# Antibody Fv substitutions against ThiS

The target was thiamine biosynthesis protein ThiS from a Chloroflexota bacterium.

Target sequence (residues written without a prefix): MLMKIKVNGKTQSFDQSVSISDLINHIKLSNTSIAIALNGKIIHQNEYHNTKLKNMDSVEIVRPVGGG

Starting Fv (heavy chain H: and light chain L:, each numbered sequentially): VH: QVQLVQSGAEVKKPGASVKVSCKASGYTLGAQTYSWVRQAPGQGIEWMGWINYDLGWTNYAQKVQGRVTMTTDRSTSTAYMDLRSLRSDDTAVYYCARELLLSRNRSGKVQYEFVWGQGTTVTVSS VL: DVVMTQSPLSLPVTLGQPASISCRSSQSLLNSNGDSDLNWFQQRPGQSPRRLIYKASNRDSGVPDRFSGSGSGTDFTLKISRVEAEDVGFYYCMQDYDEAFTFGGGTKVEIK

Folding the sequences together gives this model.
């Protein structure tokens, strides 16, 4: 069964559940200063490995504004 | 199975531009980040940049910053690398590549595969 | 940019014997998840590169188990436990820790 999620408004397909940690490693942002919201809720870095994505989840990934 | 099929060889004069295409065929899963590298004759591999389709973000190597533009077209599953103001030292084989996210193995670990295009020879000569 | 230094530049090997290639980075590649963002690629003569190892020690899908990676932080090693004729070619390390990826200079493996 394909799982579909939105990342910054664009749909991605997976053949199984992945964590937020898996996603950011796949897109090579694990060492980049970013902020992540899952369905409107901020997910902190220490929760990435325990946060599994589900079908129809919406993920927003941004660089922090005004930070250095 | 995913294959990356690149456009054919190009011969250009100094000052021209080249646009190399990279079409993904087969069933693809995961986020779509395309990396572009090049390899001059008899030389090692040089990274040129990446484009993350899902985020719309790019990052270009310093050496080509200002001369390169990377784009994608989701409707055709094609990534593009446009290199402008060509010089003779841009003569190289250009490759696109991406990492695929595969199914977890029996131990529950996510498996990955890195797929390369076949290469596109760009020759810049006066 | 992160500088990646490989040694040796040329490695003549004997079939059936082990081989070892070293890669050193100018800064730590250890990410916040505890993995080192170091990859090894093989390029056989006339072919596109092929990834062997990711995150320092994990084999890519379909890579034979005679290839292994080790190391963490700044010092990494690729080992071939028993060299086969098909292992001839160039080997490159590459870091994807920084957003600007960089490759080592390469190591040529050839049969004595």
């Amino acid at each position: 069964m394909l799982m579909k999620i939105k990342v910054n408004g664009k749909t991605q397909s997976f053949d199984q559940s992945v964590s937020i940690s898996d996603l950011i490693n796949h897109i090579k942002l694990s060492n980049t200063s970013i902020a992540i919201a899952l369905n409107g809720k901020i997910i902190h870095q220490n929760e990435y490995h325990n946060t599994k994505l589900k079908n129809m989840d919406s993920v927003e990934i941004v660089r922090p504004v005004g930070g250095g | 199975q995913v294959q990356l099929v690149q456009s054919g060889a190009e011969v250009k004069k100094p000052g021209a531009s080249v646009k190399v295409s990279c079409k993904a065929s087969g069933y693809t899963l995961g986020a779509q980040t395309y990396s572009w590298v090049r390899q001059a004759p008899g030389q090692g591999i040089e990274w040129m940049g990446w484009i993350n389709y899902d985020l719309g973000w790019t990052n270009y190597a310093q050496k080509v910053q200002g001369r390169v533009t990377m784009t994608t077209d989701r409707s055709t599953s094609t990534a593009y690398m446009d290199l402008r103001s060509l010089r003779s030292d841009d003569t190289a084989v250009y490759y696109c590549a991406r990492e695929l996210l595969l199914s977890r193995n029996r131990s529950g670990k996510v498996q990955y595969e890195f797929v390369w295009g076949q290469g596109t020879t760009v020759t810049v000569s006066s | 940019d992160v500088v990646m230094t490989q040694s040796p530049l040329s490695l003549p090997v004997t079939l059936g014997q082990p081989a070892s290639i070293s890669c050193r980075s100018s800064q730590s590649l250890l990410n916040s998840n505890g993995d080192s963002d170091l990859n090894w690629f093989q390029q056989r003569p006339g072919q596109s590169p092929r990834r062997l190892i990711y995150k320092a020690s994990n084999r890519d899908s379909g890579v034979p188990d005679r290839f292994s990676g080790s190391g963490s932080g700044t010092d990494f090693t690729l080992k071939i436990s028993r060299v086969e004729a098909e292992d001839v070619g160039f080997y490159y390390c590459m870091q994807d820790y920084d957003e600007a990826f960089t490759f080592g200079g390469g190591t040529k493996v050839e049969i004595k």

All structures and binding effects described here were computed, not measured.

## Design 1

L:D96Y + L:Y97F ranked worse than the start, which remained the working design. In CDR-L3, L:D96 had formed a salt bridge with K28, while L:Y97 lay against N31 and made a backbone hydrogen bond to it. The variant could not be placed reliably. Removing the acid beside K28 was a plausible cost, though neither substitution was tested alone.

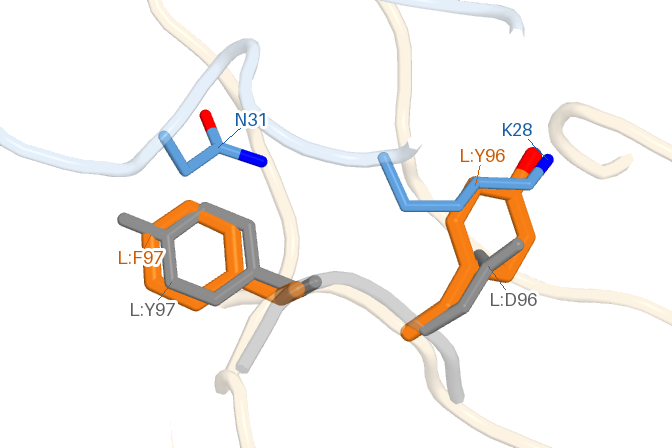
L:D96Y + L:Y97F overlaid on the earlier pose near K28 and N31, with old side chains gray, new ones orange and target residues blue. Throughout, dashed lines are the polar contacts of just the one model drawn; only those that persist from model to model count as bonds in the text.

## Design 2

With H:Q32H + H:L100S, predicted affinity rose sharply, and this became the working design. Position H:32 in CDR-H1 went from grazing Q12 to grazing H26, while H:100 in CDR-H3 only brushed H26 before and after.

The pose shifted, however. H:A31 now packed against F14, H:L55 met V7, and H:T33 hydrogen-bonded to H26. H:Y53 lost its hold on K10, and H:D54 its hydrogen bond to Q12. The pair probably acted indirectly, by reseating the loops.

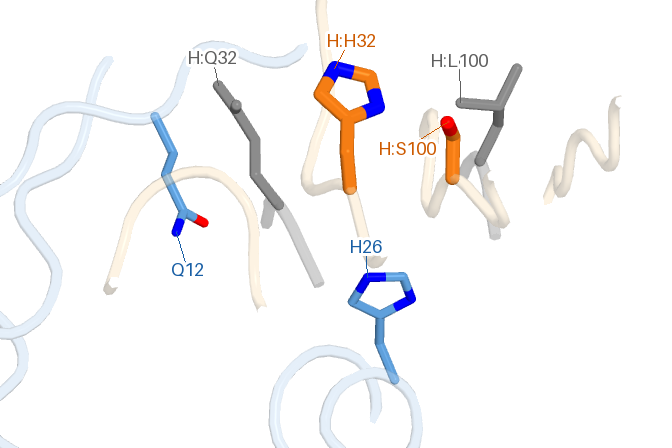
H:Q32H + H:L100S with Q12 and H26.

## Design 3

L:S32D left predicted binding essentially unchanged and was not kept. This CDR-L1 serine had skimmed S30, and aspartate skimmed S30 and Q45. The added charge apparently found neither a partner nor an obstacle.

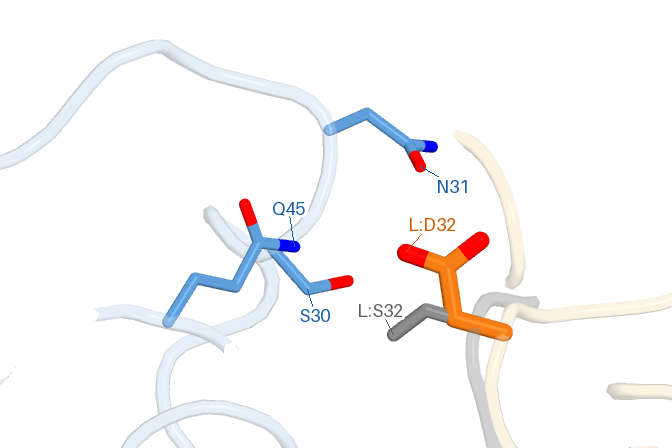
L:S32D with S30, N31 and Q45.

## Design 4

H:A31W + H:L102V + L:N33M ranked far worse. Tryptophan kept alanine's F14 contact and backbone hydrogen bond to H26, and also reached V7, Q12, L23, I27 and I61. H:102 stayed marginal, while methionine at L:33 traded faint contacts with N25 and H49 for packing on S21.

Elsewhere, H:L55 moved from V7 to I27, and H:R104 lost its backbone bond to S17. The bulky ring may have displaced neighboring loops, but its effect was not isolated.

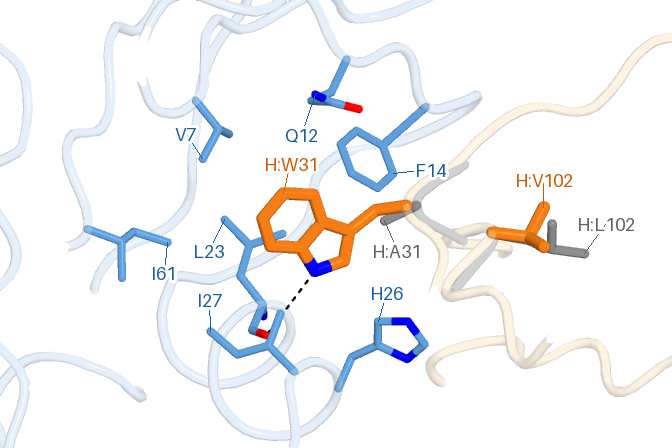
H:A31W and H:L102V with V7, Q12, F14, L23, H26, I27 and I61.

## Design 5

Predicted affinity fell with H:Y27R + H:R104K. Neither residue at H:27 engaged the target consistently. In CDR-H3, lysine preserved the salt bridge to helix residue D22 but lacked arginine's packing there and its backbone bond to S17. The H:E99 salt bridge to K28 also disappeared. Charge alone may not have been enough at H:104.

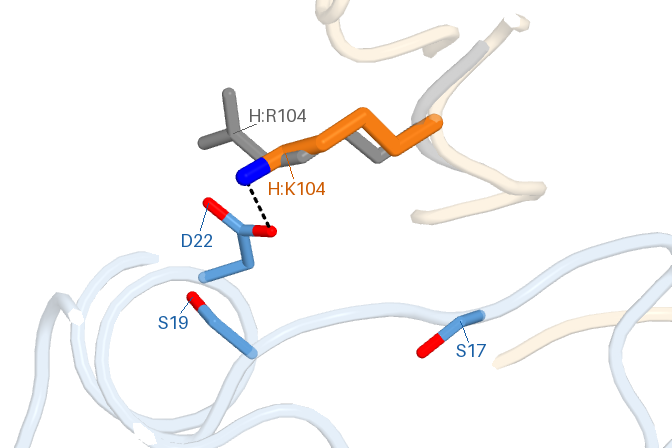
H:R104K with S17, S19 and D22.

## Design 6

H:N52D + L:E99H greatly reduced predicted binding. H:N52 in CDR-H2 had sat at the edge of I27, and L:E99 in CDR-L3 had paired with R63. No dependable pose emerged, so the cost of an acid near a hydrophobic residue could not be separated from that of replacing the glutamate.

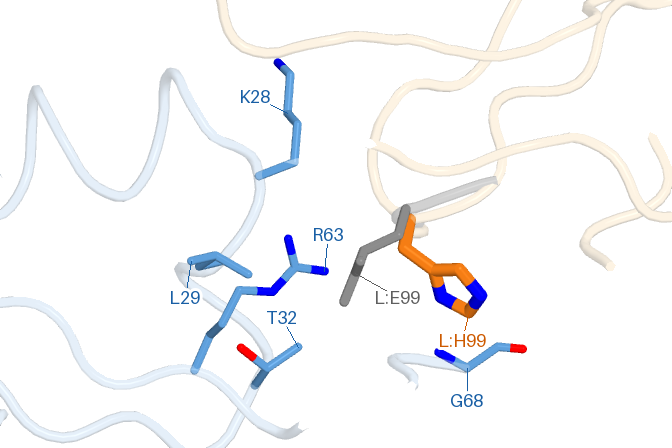
L:E99H overlaid on the earlier pose near K28, L29, T32, R63 and G68.

## Design 7

On its own, H:L101Q ranked far worse. This CDR-H3 leucine had nestled among F14, V18 and helix residues D22, L23 and H26. With glutamine, the binding pose became uncertain. A polar amide likely suited this largely hydrophobic patch poorly, since burying it sacrifices hydrogen bonds to water.

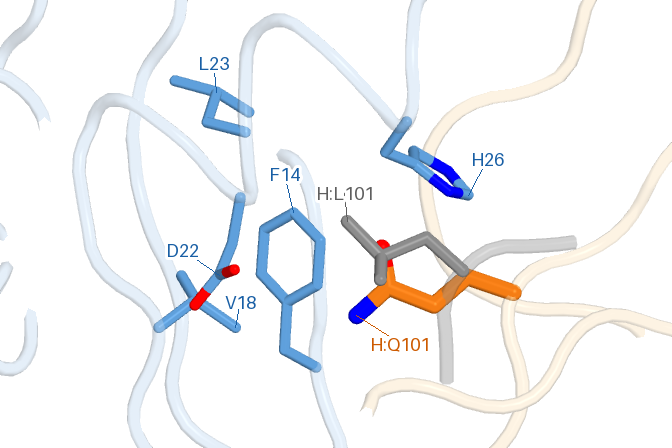
H:L101Q with F14, V18, D22, L23 and H26.

## Design 8

H:N105H ranked about level with the working design and was set aside. Both asparagine and histidine only grazed loop residue Q16, suggesting that this CDR-H3 side chain contributed little.

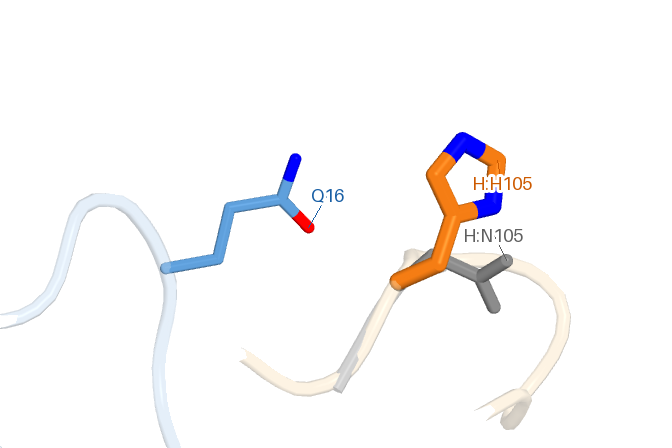
H:N105H beside Q16.

## Design 9

Predicted affinity dropped steeply with H:L55E. The CDR-H2 leucine had rested on V7 in a target strand, and the glutamate variant yielded no trustworthy pose. Pressing a carboxylate against a nonpolar surface was the likely penalty.

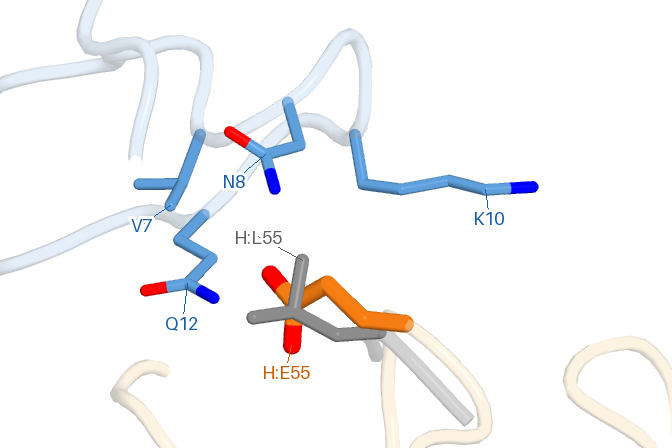
H:L55E overlaid on the earlier pose near V7, N8, K10 and Q12.

## Design 10

H:L55F + H:L102I + H:R104T also ranked far worse, without a reliable pose. H:L102 had been peripheral, but the other substitutions replaced the leucine on V7 and the arginine holding S17 and D22. Threonine could not form that salt bridge, and phenylalanine may have fitted poorly despite being hydrophobic. Their separate effects were unresolved.

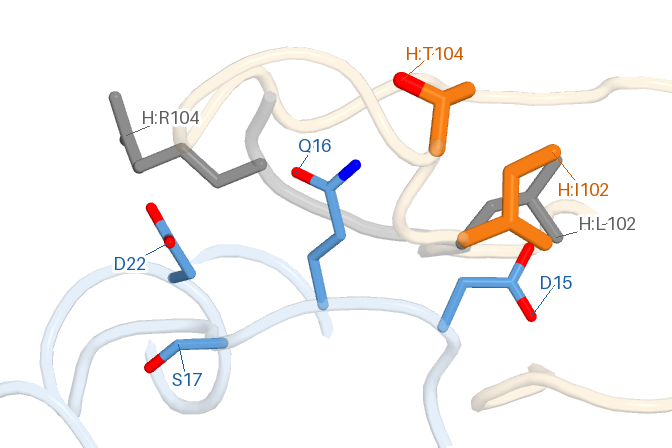
H:R104T and H:L102I overlaid on the earlier pose near D15, Q16, S17 and D22.

## Design 11

Predicted binding was greatly reduced by H:S103A + H:R104L + H:N105D. This CDR-H3 stretch had run alongside Q16 and S17, with H:S103 packed on Q16 and H:R104 paired with D22. The variant's placement was uncertain. Removing a positive charge and adding a negative one near D22 probably hurt.

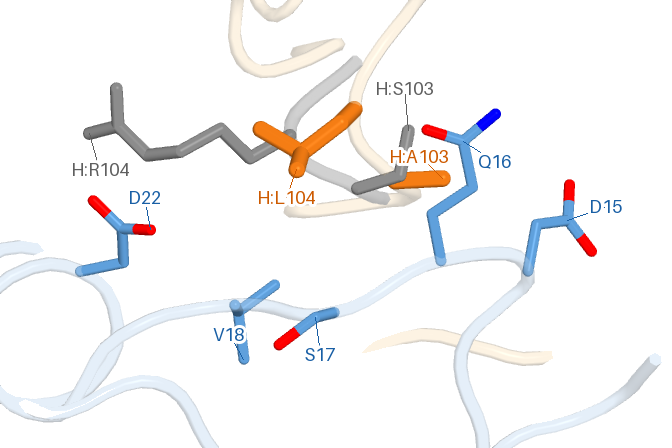
H:R104L and H:S103A overlaid on the earlier pose near D15, Q16, S17, V18 and D22.

## Design 12

H:A31E + H:F114N ranked much worse. Glutamate hydrogen-bonded to Q12 and packed on L23 and H26, but gave up alanine's F14 contact. H:114 had no consistent target contact in either form. The links from H:T33 to H26 and from H:E99 to K28 were lost. A charge beside L23 may have been costly, or removing the phenylalanine may have unsettled CDR-H3.

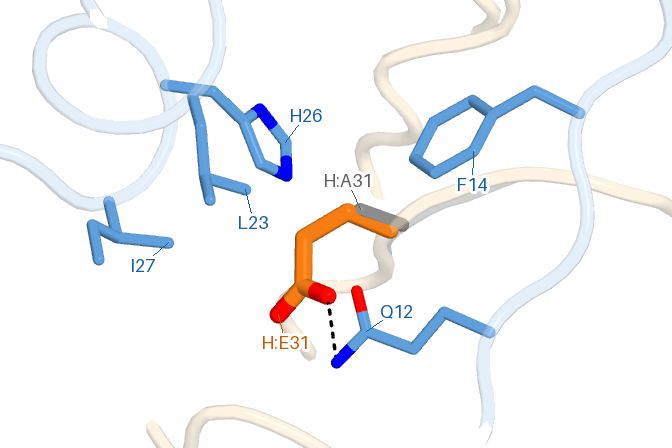
H:A31E with Q12, F14, L23, H26 and I27.

## Design 13

H:T33D caused a large fall in predicted affinity. Aspartate at this CDR-H1 position kept the hydrogen bond to H26 and added packing there. H:D54 regained its bond to Q12, while H:L55 left V7. These contacts did not readily explain so large a loss, though partial burial of the charge may have contributed.

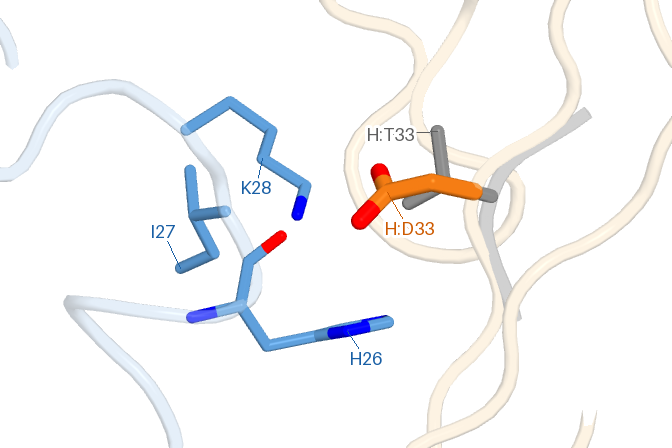
H:T33D with H26, I27 and K28.

## Design 14

L:E99Q improved predicted binding and was carried into the working design. The glutamate's salt bridge with R63 gave way to a hydrogen bond from glutamine to the K28 backbone. An amide can donate a hydrogen bond where a carboxylate cannot, and this apparently outweighed the lost ion pair. The gain came even though H:R104 now lay near the like-charged K52.

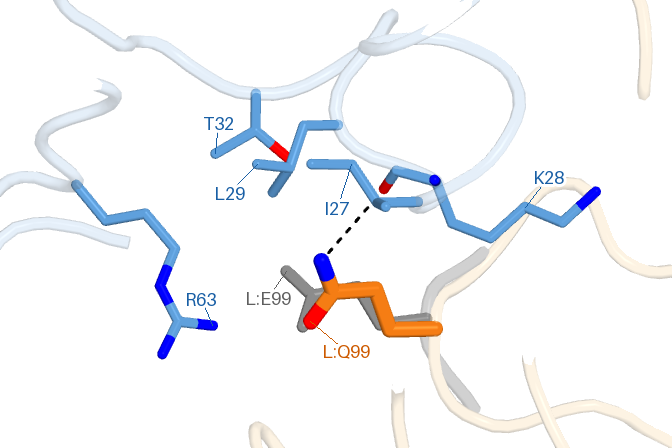
L:E99Q with I27, K28, L29, T32 and R63.

## Design 15

H:A31S + H:N52D + H:S103G ranked far below the new working design. Beforehand, H:A31 had contacted F14 and H26, H:N52 had brushed I27, and H:S103 had hydrogen-bonded to D15 and packed on Q16. No convincing pose was obtained. H:N52D, shared with design 6, was a suspect but had not been isolated.

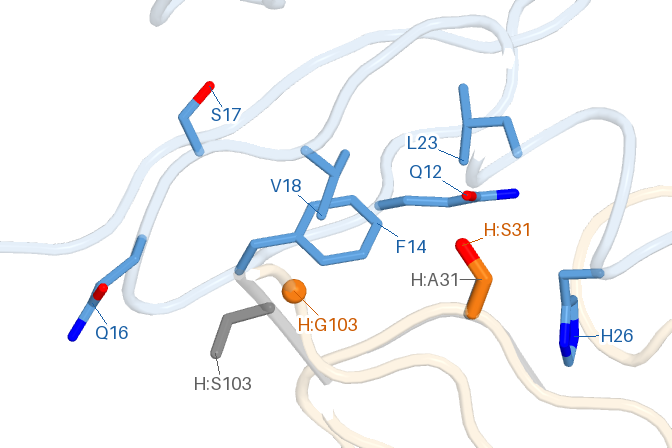
H:A31S and H:S103G overlaid on the earlier pose near Q12, F14, Q16, S17, V18, L23 and H26.

## Design 16

Predicted affinity held about steady with H:A31S + L:L30V + L:D35Y, and the working design stayed as it was. Serine retained alanine's contacts with F14 and H26 and added a hydrogen bond to Q12. Neither CDR-L1 position engaged the target consistently. H:E99 gained packing on H26 while H:L101 lost L23, so gains and losses may have cancelled.

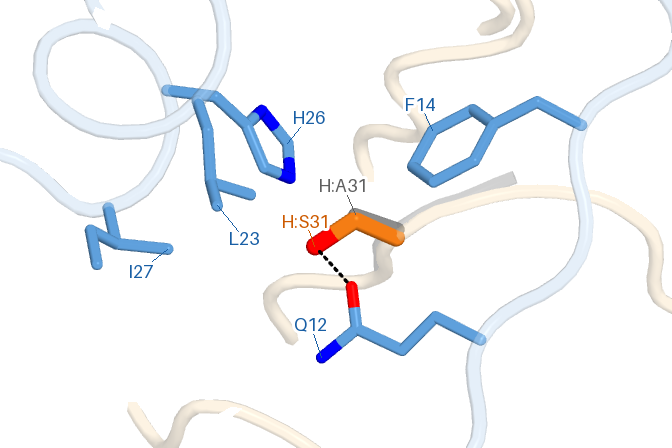
H:A31S with Q12, F14, L23, H26 and I27.

## Design 17

H:A31S + H:S103G + H:V110L ranked better and became the working design. Serine again added the Q12 hydrogen bond. Glycine gave up the D15 bond and Q16 packing, while the longer leucine at H:110 packed on D22, which valine had only grazed. H:N105 gained a backbone hydrogen bond to Q16 and H:E99 packed on H26, although H:L101 lost F14 and V18, and H:L29 lost L2.

CDR-H3 seemed to have resettled, but no single substitution could be credited. Because H:A31S and H:S103G were tolerated here, H:N52D became the likeliest cause of the loss in design 15.

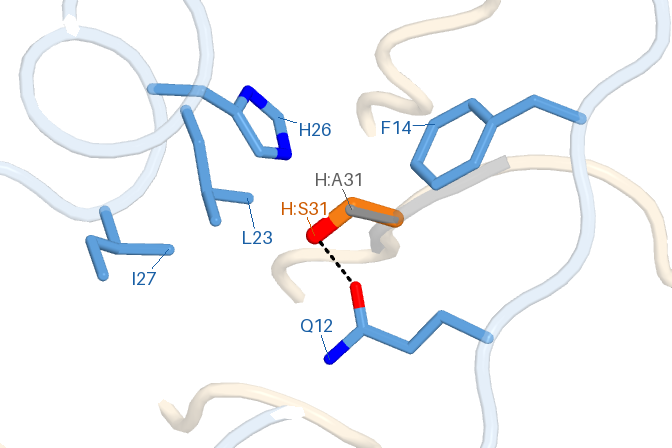
H:A31S with Q12, F14, L23, H26 and I27.

## Design 18

With H:G103T, predicted affinity fell sharply. Threonine made a hydrogen bond to the Q16 backbone, which glycine had only skirted. However, H:R104 lost its S17 backbone bond and D22 packing, and H:T33 lost its bond to H26. The branched side chain probably disturbed a loop shape that glycine and serine had both allowed.

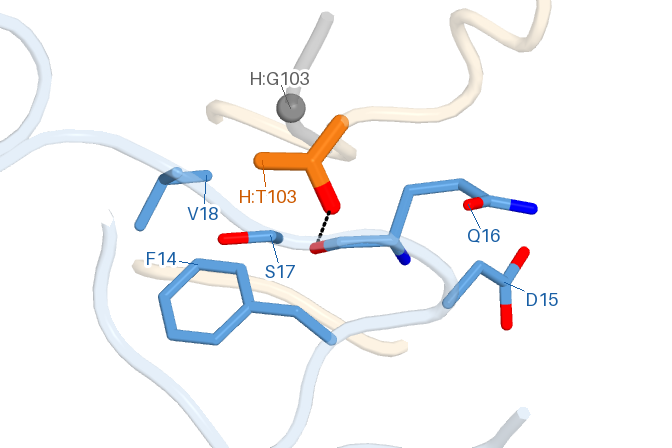
H:G103T with F14, D15, Q16, S17 and V18.

## The final design and what the predictions favored

Design 17 was the best overall. It ranked far better than the start and had a confidently predicted interface, carrying H:A31S + H:Q32H + H:L100S + H:S103G + H:V110L + L:E99Q.

Final sequences: VH: QVQLVQSGAEVKKPGASVKVSCKASGYTLGSHTYSWVRQAPGQGIEWMGWINYDLGWTNYAQKVQGRVTMTTDRSTSTAYMDLRSLRSDDTAVYYCARESLLGRNRSGKLQYEFVWGQGTTVTVSS VL: DVVMTQSPLSLPVTLGQPASISCRSSQSLLNSNGDSDLNWFQQRPGQSPRRLIYKASNRDSGVPDRFSGSGSGTDFTLKISRVEAEDVGFYYCMQDYDQAFTFGGGTKVEIK

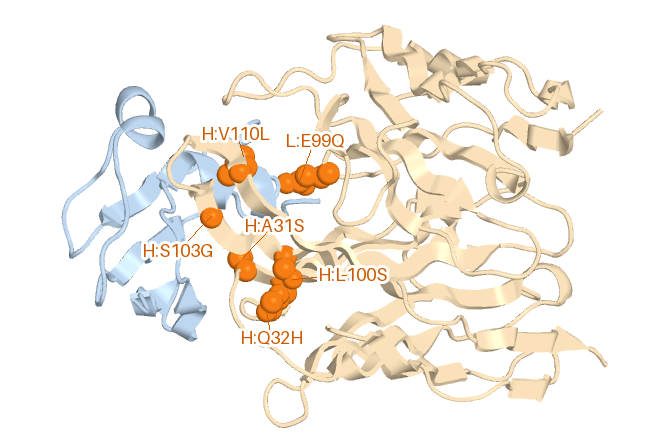
The final complex, with the target pale blue, the binder pale orange and side chains that differ from the start as orange spheres.

The predictions favored leucine at H:101 against the target helix and at H:55 against V7, where polar or charged replacements were each very costly. Around Q12, F14 and H26, they favored a small alanine or serine at H:31 and threonine at H:33. H:L29, H:G30 and H:W57 also supported the final interface but were never varied.

Near S17 and D22, the best design kept arginine at H:104, flanked by glycine at H:103 and supported by leucine at H:110. Around K28, it used L:D96 for a salt bridge and neutral L:Q99 for a backbone hydrogen bond. H:H32 and H:S100 were favored as a pair despite little direct contact.

The predictions argued against acids at H:33 and H:55 and threonine at H:103. On evidence from combined substitutions only, they also disfavored aspartate at H:52, large or charged residues at H:31, and replacing H:R104 or L:D96. Extra contacts at a substituted residue tended not to pay when its neighbors lost theirs.